A binder for this target has to satisfy two kinds of chemistry at once. The target is the HTH-type transcriptional repressor AseR from Actinomycetota, and the sequence shown may be only one of its domains. The site combines greasy and aromatic patches with polar side chains and strongly basic arginines. A binder therefore needs nonpolar surface in some places and negative charge in others, each in the right spot.

Target sequence: MATTLHVTDITASAVACCAPLVKEPMTQVDAEKVATTLKALADPARLRLLSIVAASQDQEACVCDLIEPIGLSQPTVSHHLRVLTQAGFLSRSKRGTWAYYRLQPDALAAVTTLLSI

The binder is a nanobody, a single antibody domain that makes contact mainly through three loops, CDR1 to CDR3.

Starting nanobody: QVQLQESGGGSVQAGGSLRLSCVASGSIGTILATDWYRQAPGKQRELVAGIESEGLPIYGDFVKGRFTISRDNAKNTVYLQMDSLKPEDTAVYYCAAEVFSPEEGWLDYWGHGTQVTVSS

A model of the two together, with the target as the first chain:
């Protein structure tokens, strides 16, 4: 189901990182995009958030279920989720009065492909 | 419930500047982030800039360096200073806020938009 969402630009950034490192030298532009993407994963709270969402039913979680396990304030959880969403690892939707975050497996697969030897 | 009101749009010649304002009012919980988006006719809505309650601003790749987002918490106002405007910046600019309250949830609110027109 398609909704009018704000994350189109973020998804395009994640797609740019699909080529394996061993195939050919990375351009400067691609290195910058890949580095931004990898930096989004380089944080303990973000790795924990991502793992909780990935382990949830349908790989989707309500933000209401993310706050307590992480033990951080609402603004801090919001910040981390925005970083992950902007890097293309999560998508955001609303159901009723709550935000839901769903894992984007294509973004993780792109990182896995990049790092394959 | 939160209302967002944009102002400061208008017409300007290329190379000029505009300052947009987004004022939040109403029954405000915690504003987690405020963003500016734009939409040109026939194009998808795209992020221009965002500012969180804590942390550094973010910018869309195409507007970074020419625009500056800032916040005045005393006035519940977020500003977008737009310098070195180009005809390609012509669009409706929307303010959006991510808000949390224990009673209402985790919601997005949108303003009605303000037109920016840049002529060559």
């Amino acid at each position: 189901m398609a909704t009018t969402l704000h994350v189109t630009d973020i998804t395009a950034s994640a797609v740019a990182c699909c080529a394996p490192l061993v195939k050919e030298p990375m351009t400067q532009v691609d290195a910058e995009k890949v580095a931004t993407t990898l930096k989004a994963l380089a944080d303990p709270a973000r790795l924990r958030l991502l793992s909780i969402v990935a382990a949830s039913q349908d790989q989707e979680a309500c933000v209401c279920d993310l706050i307590e396990p992480i033990g951080l304030s609402q603004p801090t959880v919001s910040h981390h989720l925005r970083v992950l969403t902007q890097a293309g690892f999560l998508s955001r939707s609303k159901r009723g009065t709550w935000a839901y975050y769903r894992l984007q497996p294509d973004a993780l697969a792109a990182v896995t492909t990049l790092l394959s030897i | 419930q939160v209302q967002l009101q944009e102002s400061g749009g208008g017409s300007v010649q290329a190379g000029g500047s505009l300052r947009l304002s987004c004022v939040a009012s109403g029954s405000i919980g915690t504003i987690l982030a405020t963003d500016w988006y734009r939409q040109a006719p026939g194009k998808q809505r795209e992020l221009v800039a965002g500012i969180e309650s804590e942390g550094l601003p973010i910018y869309g790749d195409f507007v970074k360096g020419r625009f500056t987002i800032s916040r005045d918490n005393a006035k519940n106002t977020v500003y977008l200073q737009m310098d070195s405007l180009k005809p390609e910046d012509t669009a409706v600019y929307y303010c959006a806020a991510e808000v949390f309250s224990p009673e209402e949830g985790w919601l997005d609110y949108w303003g009605h938009g303000t037109q920016v027109t840049v002529s060559s």

Numbering runs sequentially along each chain shown. All the structures here are computed models, and every shift in binding is a prediction, not a measurement.

In the starting model, the nanobody's Trp106 (CDR3) is the broadest nonpolar contact, lying against the target's Val63, Ile67, Gln74, Ser78, Trp98 and Ala99. Leu32 (CDR1) covers Gln74, Pro75 and Ser78, while Phe100 (CDR3) reaches Gln74 and Trp98. Acidic residues handle the basic side: Asp35 (CDR1) and Glu52 (CDR2) pair with Arg82, Glu98 (CDR3) with Arg82 and Arg92, and Asp108 (CDR3) with Arg92. This design is the first current lead.

### Variant 1: L32A + E52H + G105T + W106F

Together, these four substitutions are predicted to bind far more weakly, so the current lead stays. The model no longer places the nanobody with confidence, leaving no new contacts to read. In the lead, Leu32 and Trp106 supply nonpolar surface, Glu52 hydrogen-bonds to His79 and pairs with Arg82, and Gly105 only grazes Thr97 and Trp98. Shrinking two nonpolar side chains while removing an acid probably hurts, but the combination cannot say which change matters most.

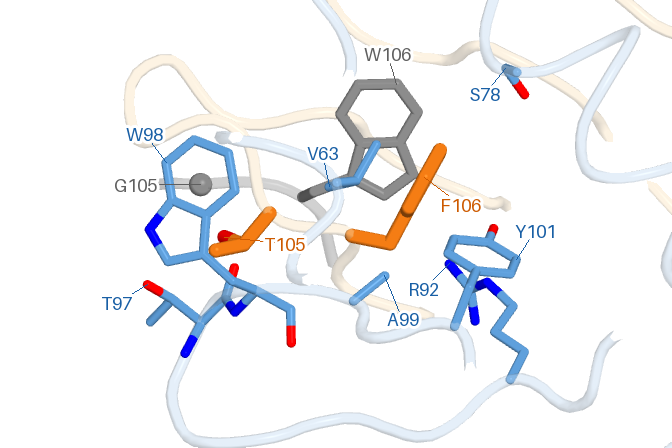
W106F and G105T laid onto the earlier design's pose, near target residues Val63, Thr97, Trp98 and Ala99; old side chains are gray, new ones orange and the target's residues blue. Each close-up shows one of several predicted models, with close polar atoms joined by dashes; some don't hold up in repeat predictions, and the text doesn't count them.

### Variant 2: D35E + E54P + E98G + F100L

This set ranks far worse than the current lead, which is kept. Again no reliable arrangement emerges. Asp35 and Glu98 both form salt bridges with the target's arginines, Glu98 also hydrogen-bonds to Ser78, and Phe100 packs against Gln74 and Trp98. Glu54 has no steady partner. D35E keeps its negative charge, whereas E98G discards one, a plausible but unisolated source of the loss.

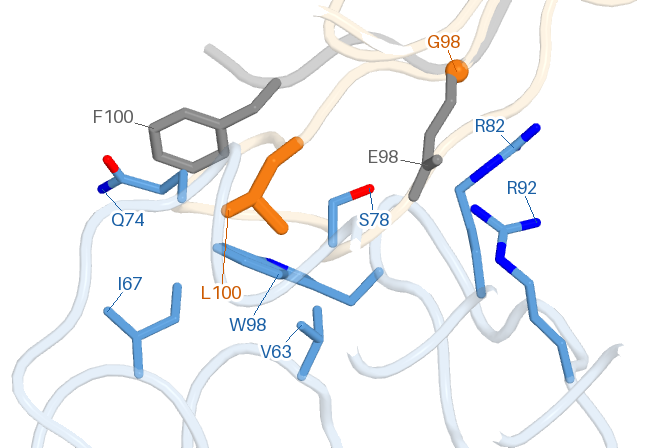
E98G and F100L laid onto the earlier design's pose, near target residues Gln74, Ser78, Arg82, Arg92 and Trp98.

### Variant 3: E104T

The single substitution E104T, in CDR3, is a poorer predicted binder, and the current lead is unchanged. Glu104 touches the target through its own backbone, which hydrogen-bonds to Thr97. The variant has no dependable modelled pose, so the fate of that bond is unknown. Because the original contact does not involve the side chain, the contacts do not explain why changing it is costly.

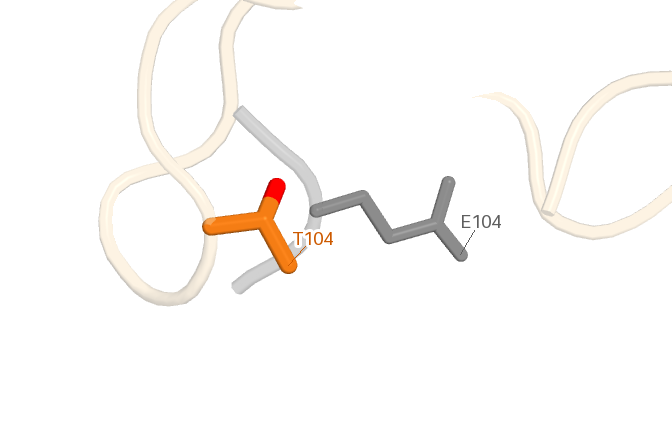
E104T, with no target residue close enough to be drawn.

### Variant 4: L32I

Replacing Leu32 with isoleucine is predicted to be very harmful, and the lead carries on with leucine. Leu32 sits in CDR1 against Gln74, Pro75 and Ser78. Isoleucine is equally nonpolar and has the same number of atoms, so lost greasiness cannot be the reason. With no confident placement of the variant, the contacts leave this large drop unexplained.

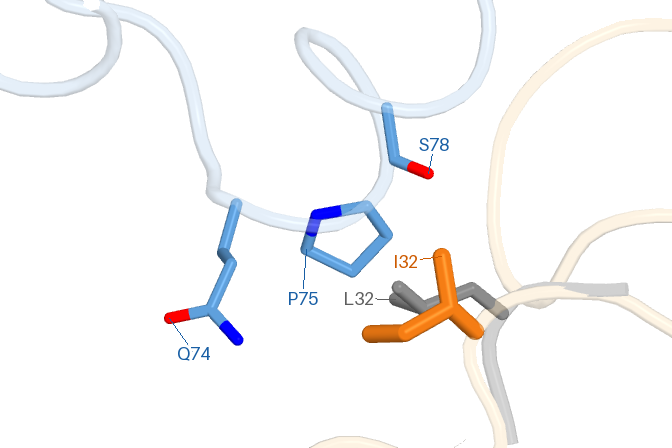
L32I, near target residues Gln74, Pro75 and Ser78.

### Variant 5: L32F + A33L + D35L + F100L

Predicted affinity is far lower for this combination, so none of it is carried forward. Three of the changes fall in CDR1, where Leu32 covers Gln74, Pro75 and Ser78, Ala33 rests on Arg82, and Asp35 pairs with Arg82. Phe100, in CDR3, meets Gln74 and Trp98. The model cannot settle on a pose. D35L removes a negative charge facing an arginine, which likely contributes, though the other three changes may matter as well.

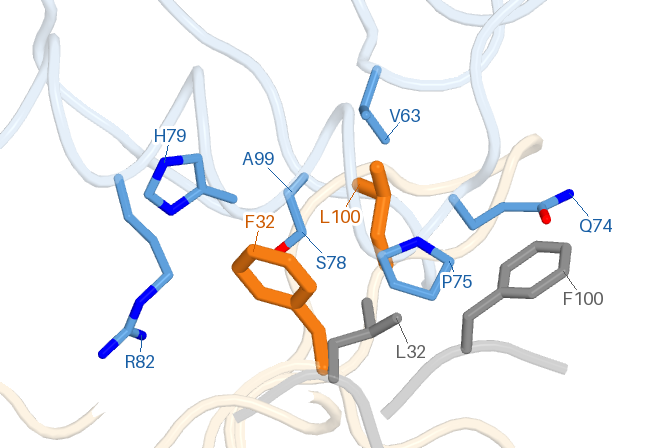
L32F and F100L laid onto the earlier design's pose, near target residues Gln74, Pro75, Ser78 and His79.

### Variant 6: W106H

On its own, W106H ranks far worse, and Trp106 remains in the current lead. Tryptophan here spreads over Val63, Ile67, Gln74, Ser78, Trp98 and Ala99, while its backbone bonds with that of Thr97. Histidine is also aromatic, but smaller and more polar. In this design it probably cannot replace so much nonpolar contact, and the modelled complex loses its definition.

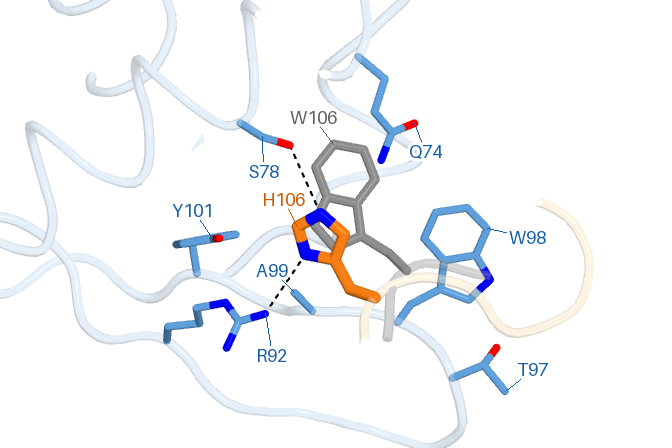
W106H, near target residues Gln74, Ser78, Thr97, Trp98 and Ala99.

### Variant 7: W106N

Asparagine at the same position is also predicted to bind far more weakly, leaving the lead as it was. The same broad tryptophan contact is at stake, and once more no convincing pose is found. Asparagine is small, polar and not aromatic, so it is likely a poor stand-in for tryptophan against the target's Val63, Trp98 and Ala99.

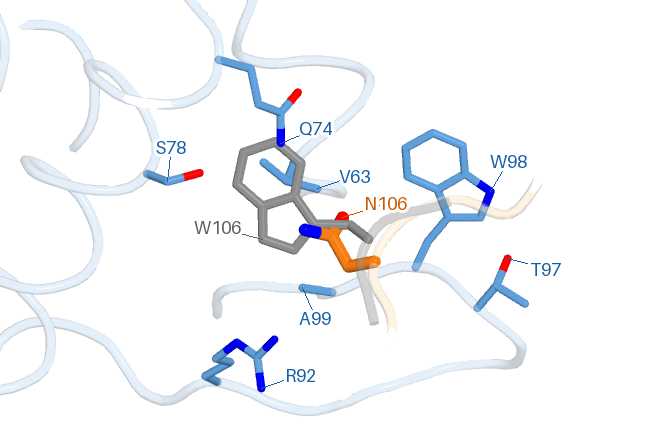
W106N, near target residues Val63, Gln74, Ser78, Trp98 and Ala99.

### Variant 8: E98L + F100W + G105V + L107Q

These four CDR3 substitutions make a far poorer predicted binder, and the current lead holds. Glu98 had paired with Arg82 and Arg92 and hydrogen-bonded to Ser78; Phe100 had packed on Gln74 and Trp98, and Leu107 on Thr97. Gly105 made only glancing contact. The variant's pose is uncertain. Trading an acid for leucine beside two arginines is a reasonable suspect, but it is not tested alone.

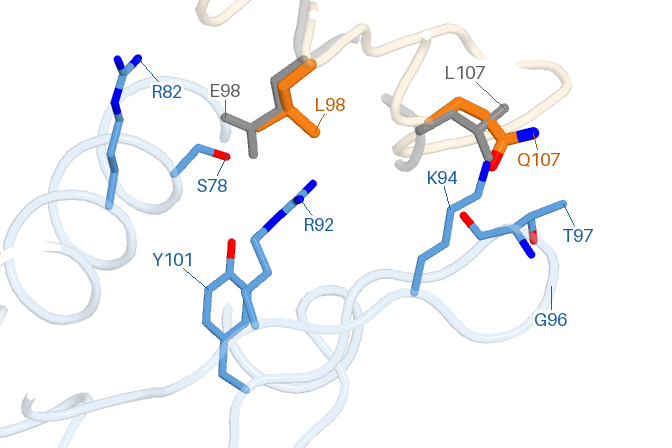
E98L and L107Q, near target residues Ser78, Arg82, Arg92, Lys94 and Thr97.

### Variant 9: D35W

Tryptophan in place of Asp35 is predicted to be strongly harmful, so the aspartate stays. In the lead, this CDR1 residue forms a salt bridge with Arg82. The substitution swaps a small, negatively charged side chain for a large, uncharged one, and the model finds no secure placement. Losing the charge partner of Arg82 is the simplest inference, though added bulk could contribute.

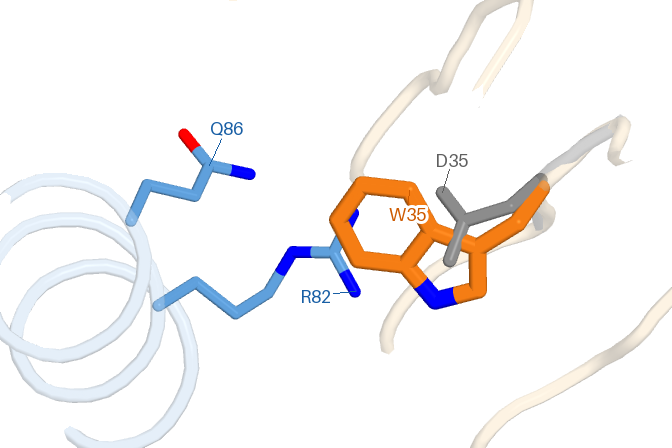
D35W laid onto the earlier design's pose, near target residues Arg82 and Gln86.

### Variant 10: E52D + E54F + E104R

This trio is predicted to bind more tightly and becomes the current lead. In CDR2, Asp52 keeps the hydrogen bond to His79 and still packs on Arg82, although the salt bridge is gone. Glu54 had no steady contact; Phe54 now packs on Pro75, Thr76 and His79. Arg104 only brushes Thr97, without the earlier backbone bond. Nearby, Leu56 gains contact with His79 and Ile58 with Gln86. The new aromatic surface of Phe54 may help, but the three effects are not separated.

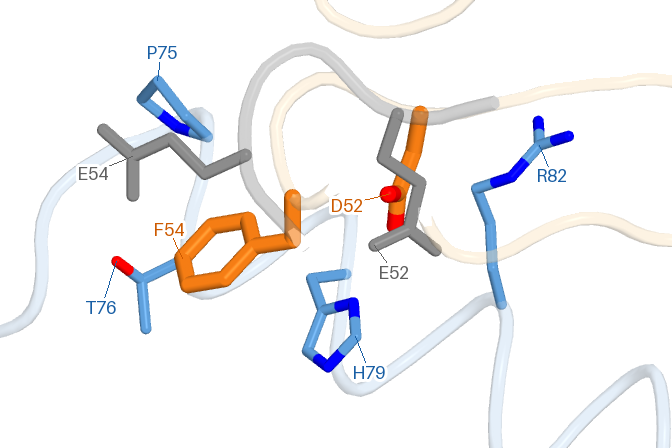
E52D and E54F, near target residues Pro75, Thr76, His79 and Arg82.

### Variant 11: A33Y

With tyrosine at position 33, predicted affinity is higher, and this variant takes over as the current lead. Ala33 had touched only Arg82. Tyr33 packs on both Ser78 and Arg82, and its side chain hydrogen-bonds to the backbone of Ser78. Elsewhere, Glu98 gains a salt bridge with Lys94, Ile58 packs on Arg82, and Arg104's backbone bonds to Thr97. In exchange, Trp106 leaves Ser78, Leu107 leaves Thr97, and Asp108 loses Arg92. Tyrosine's larger, partly polar ring likely suits this mixed spot.

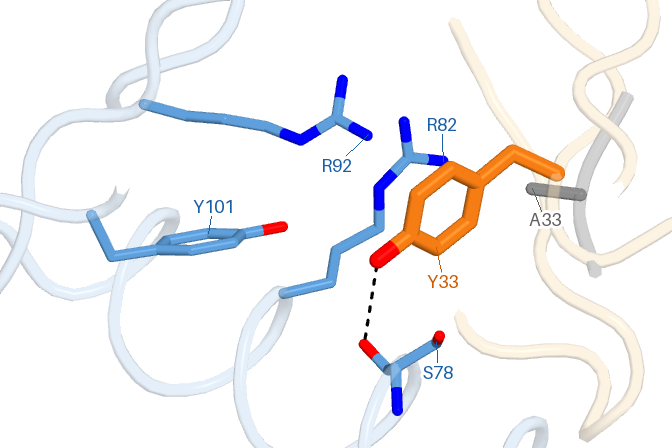
A33Y, near target residues Ser78, Arg82, Arg92 and Tyr101.

### Variant 12: W106H

Tried again in the new background, W106H ranks better and joins the current lead. By now Trp106 packs only on Val63 and Trp98. His106 covers Val63, Thr97, Trp98 and Ala99, keeps the backbone pairing with Thr97, and adds a hydrogen bond from its backbone to Lys94. Leu107 regains Thr97, while Glu98 loses its salt bridge with Lys94. Presumably histidine costs less here because tryptophan had already given up much of its original contact.

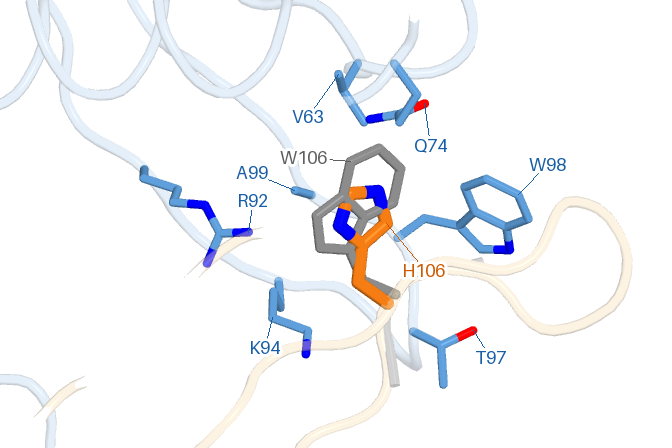
W106H in the later design, near target residues Val63, Lys94, Thr97, Trp98 and Ala99.

### Variant 13: I51W + F54V + R104Y

This combination is predicted to bind far more weakly and is set aside. Ile51 only skims Arg82, Phe54 packs on Pro75, Thr76 and His79, and Arg104 bonds to Thr97 through its backbone. The variant yields no trustworthy pose. F54V gives up an aromatic ring in contact with the target, a likely cost, but the other two changes could be equally responsible.

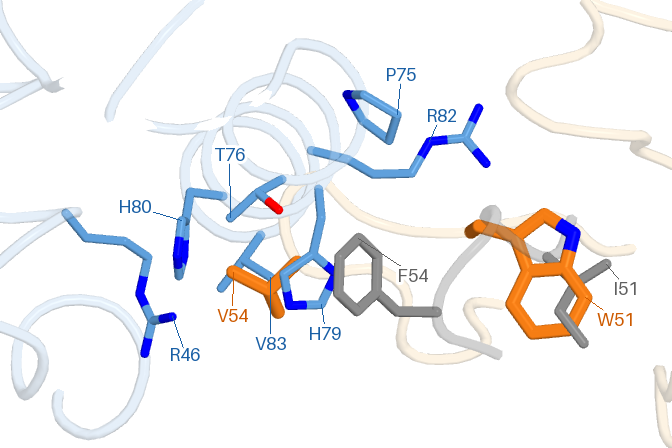
I51W and F54V laid onto the earlier design's pose, near target residues Pro75, Thr76, His79 and Arg82.

### Variant 14: P102K

Placing lysine at position 102 is predicted to be harmless: the variant ranks level with the current lead, which is retained. Pro102 lies in CDR3 and makes only a marginal contact with Trp98, and Lys102 does the same. A side chain so lightly engaged probably has little influence.

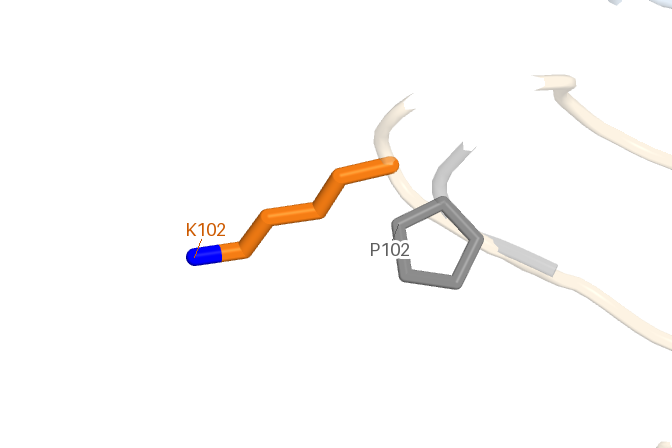
P102K, with no target residue close enough to be drawn.

### Variant 15: E103R

Reversing the charge at position 103 leaves predicted affinity essentially unchanged, and the lead keeps its glutamate. Glu103, also in CDR3, has no steady contact with the target, and Arg103 gains only a slight touch on Trp98. With so little contact on either side of the change, a neutral result is unsurprising.

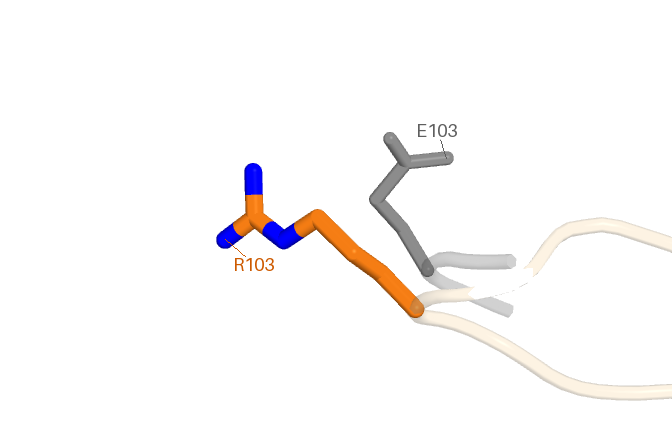
E103R, with no target residue close enough to be drawn.

### Variant 16: I28G + L56Y + S101D + P102K

The four substitutions together make a better predicted binder, and all become part of the current lead. The visible difference is in CDR2: Leu56 packed on His79 alone, whereas Tyr56 packs on His79, Arg82 and Val83. Positions 28 and 101 have no steady contact before or after, and Lys102 still just grazes Trp98, as it did when tested alone. Tyrosine's larger aromatic surface is the likeliest contributor, though I28G and S101D are never isolated.

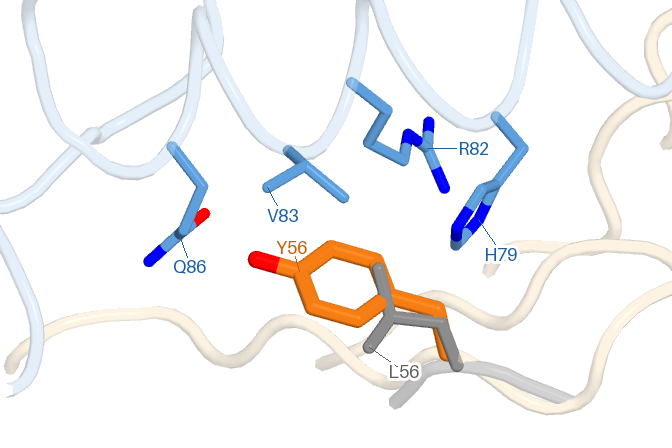
L56Y, near target residues His79, Arg82, Val83 and Gln86.

### Variant 17: I58G

Glycine at position 58 is a poorer predicted binder, so Ile58 is retained. This CDR2 isoleucine packs on Arg82 and Gln86; Gly58 merely grazes Gln86. There are compensations: Tyr56 hydrogen-bonds to Gln86, as does the backbone of Pro57, and His106 packs on Trp98. They apparently do not make up for the nonpolar side chain that glycine lacks.

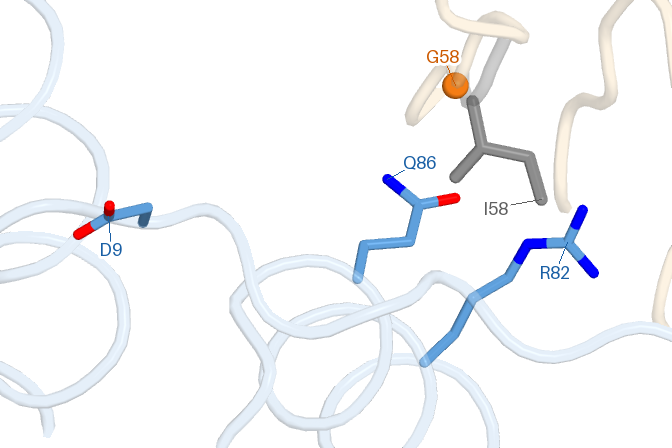
I58G, near target residues Asp9, Arg82 and Gln86.

### Variant 18: L32T

Threonine at position 32 neither raises nor lowers predicted affinity appreciably, and the lead keeps Leu32. Leucine's packing on Gln74, Pro75 and Ser78 gives way to a hydrogen bond with Gln74. Phe100 gains Ile67, and His106 gains Trp98 and a hydrogen bond to the backbone of Ala99, while Leu107 loses Thr97. A polar contact and these shifts may offset the lost nonpolar packing.

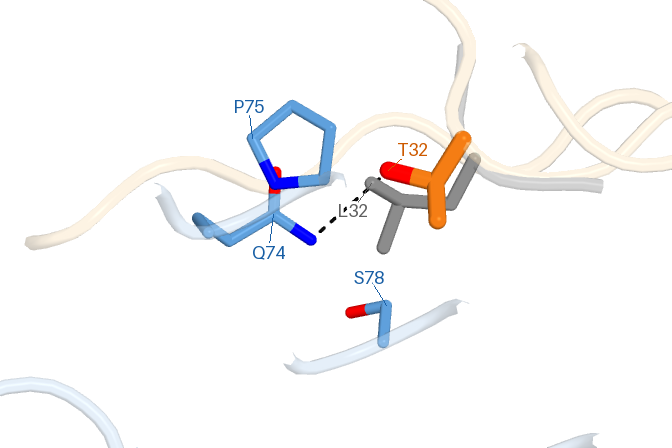
L32T, near target residues Gln74, Pro75 and Ser78.

### What this target wants from a binder

The best design overall is the lead set by I28G + L56Y + S101D + P102K, built on the earlier gains. It is predicted to bind far more tightly than the starting nanobody.

Final nanobody: QVQLQESGGGSVQAGGSLRLSCVASGSGGTILYTDWYRQAPGKQRELVAGIDSFGYPIYGDFVKGRFTISRDNAKNTVYLQMDSLKPEDTAVYYCAAEVFDKERGHLDYWGHGTQVTVSS

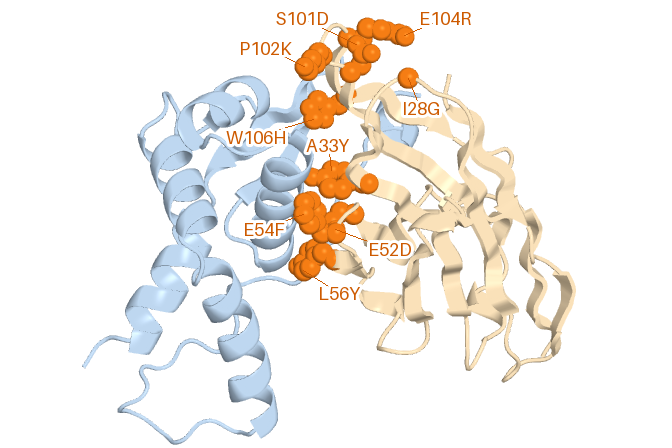
The whole final complex, with the target pale blue, the nanobody pale orange and the side chains that differ from the start shown as orange spheres.

The predictions favor acids facing the target's basic residues. Asp35 pairs with Arg82, and replacing it with tryptophan is costly; Glu98 pairs with Arg92 and Asp108 with Lys94. Losing the acid at position 98 is seen only within failed combinations, so its own weight is uncertain. At position 52, a short acid that bonds to His79 is compatible with improvement.

Around His79 and Arg82, they favor broad side chains with aromatic character. Tyr33 has the clearest support, having been tested alone. Phe54 and Tyr56 fit the same pattern, but each arrived with other changes. Ile58 should keep its nonpolar side chain over Arg82 and Gln86.

Position 106 depends on context: tryptophan is favored in the starting design, histidine once the surrounding loops have changed. Position 32 is similarly hard to generalize, since isoleucine fails early while threonine is tolerated late. Positions 102 and 103, at the edge, accept changes of charge with little predicted effect.

The predictions advise against removing the acid at 35, stripping the side chain at 58, or altering several contact residues at once without testing them separately. They also suggest retesting a rejected substitution when its surroundings change.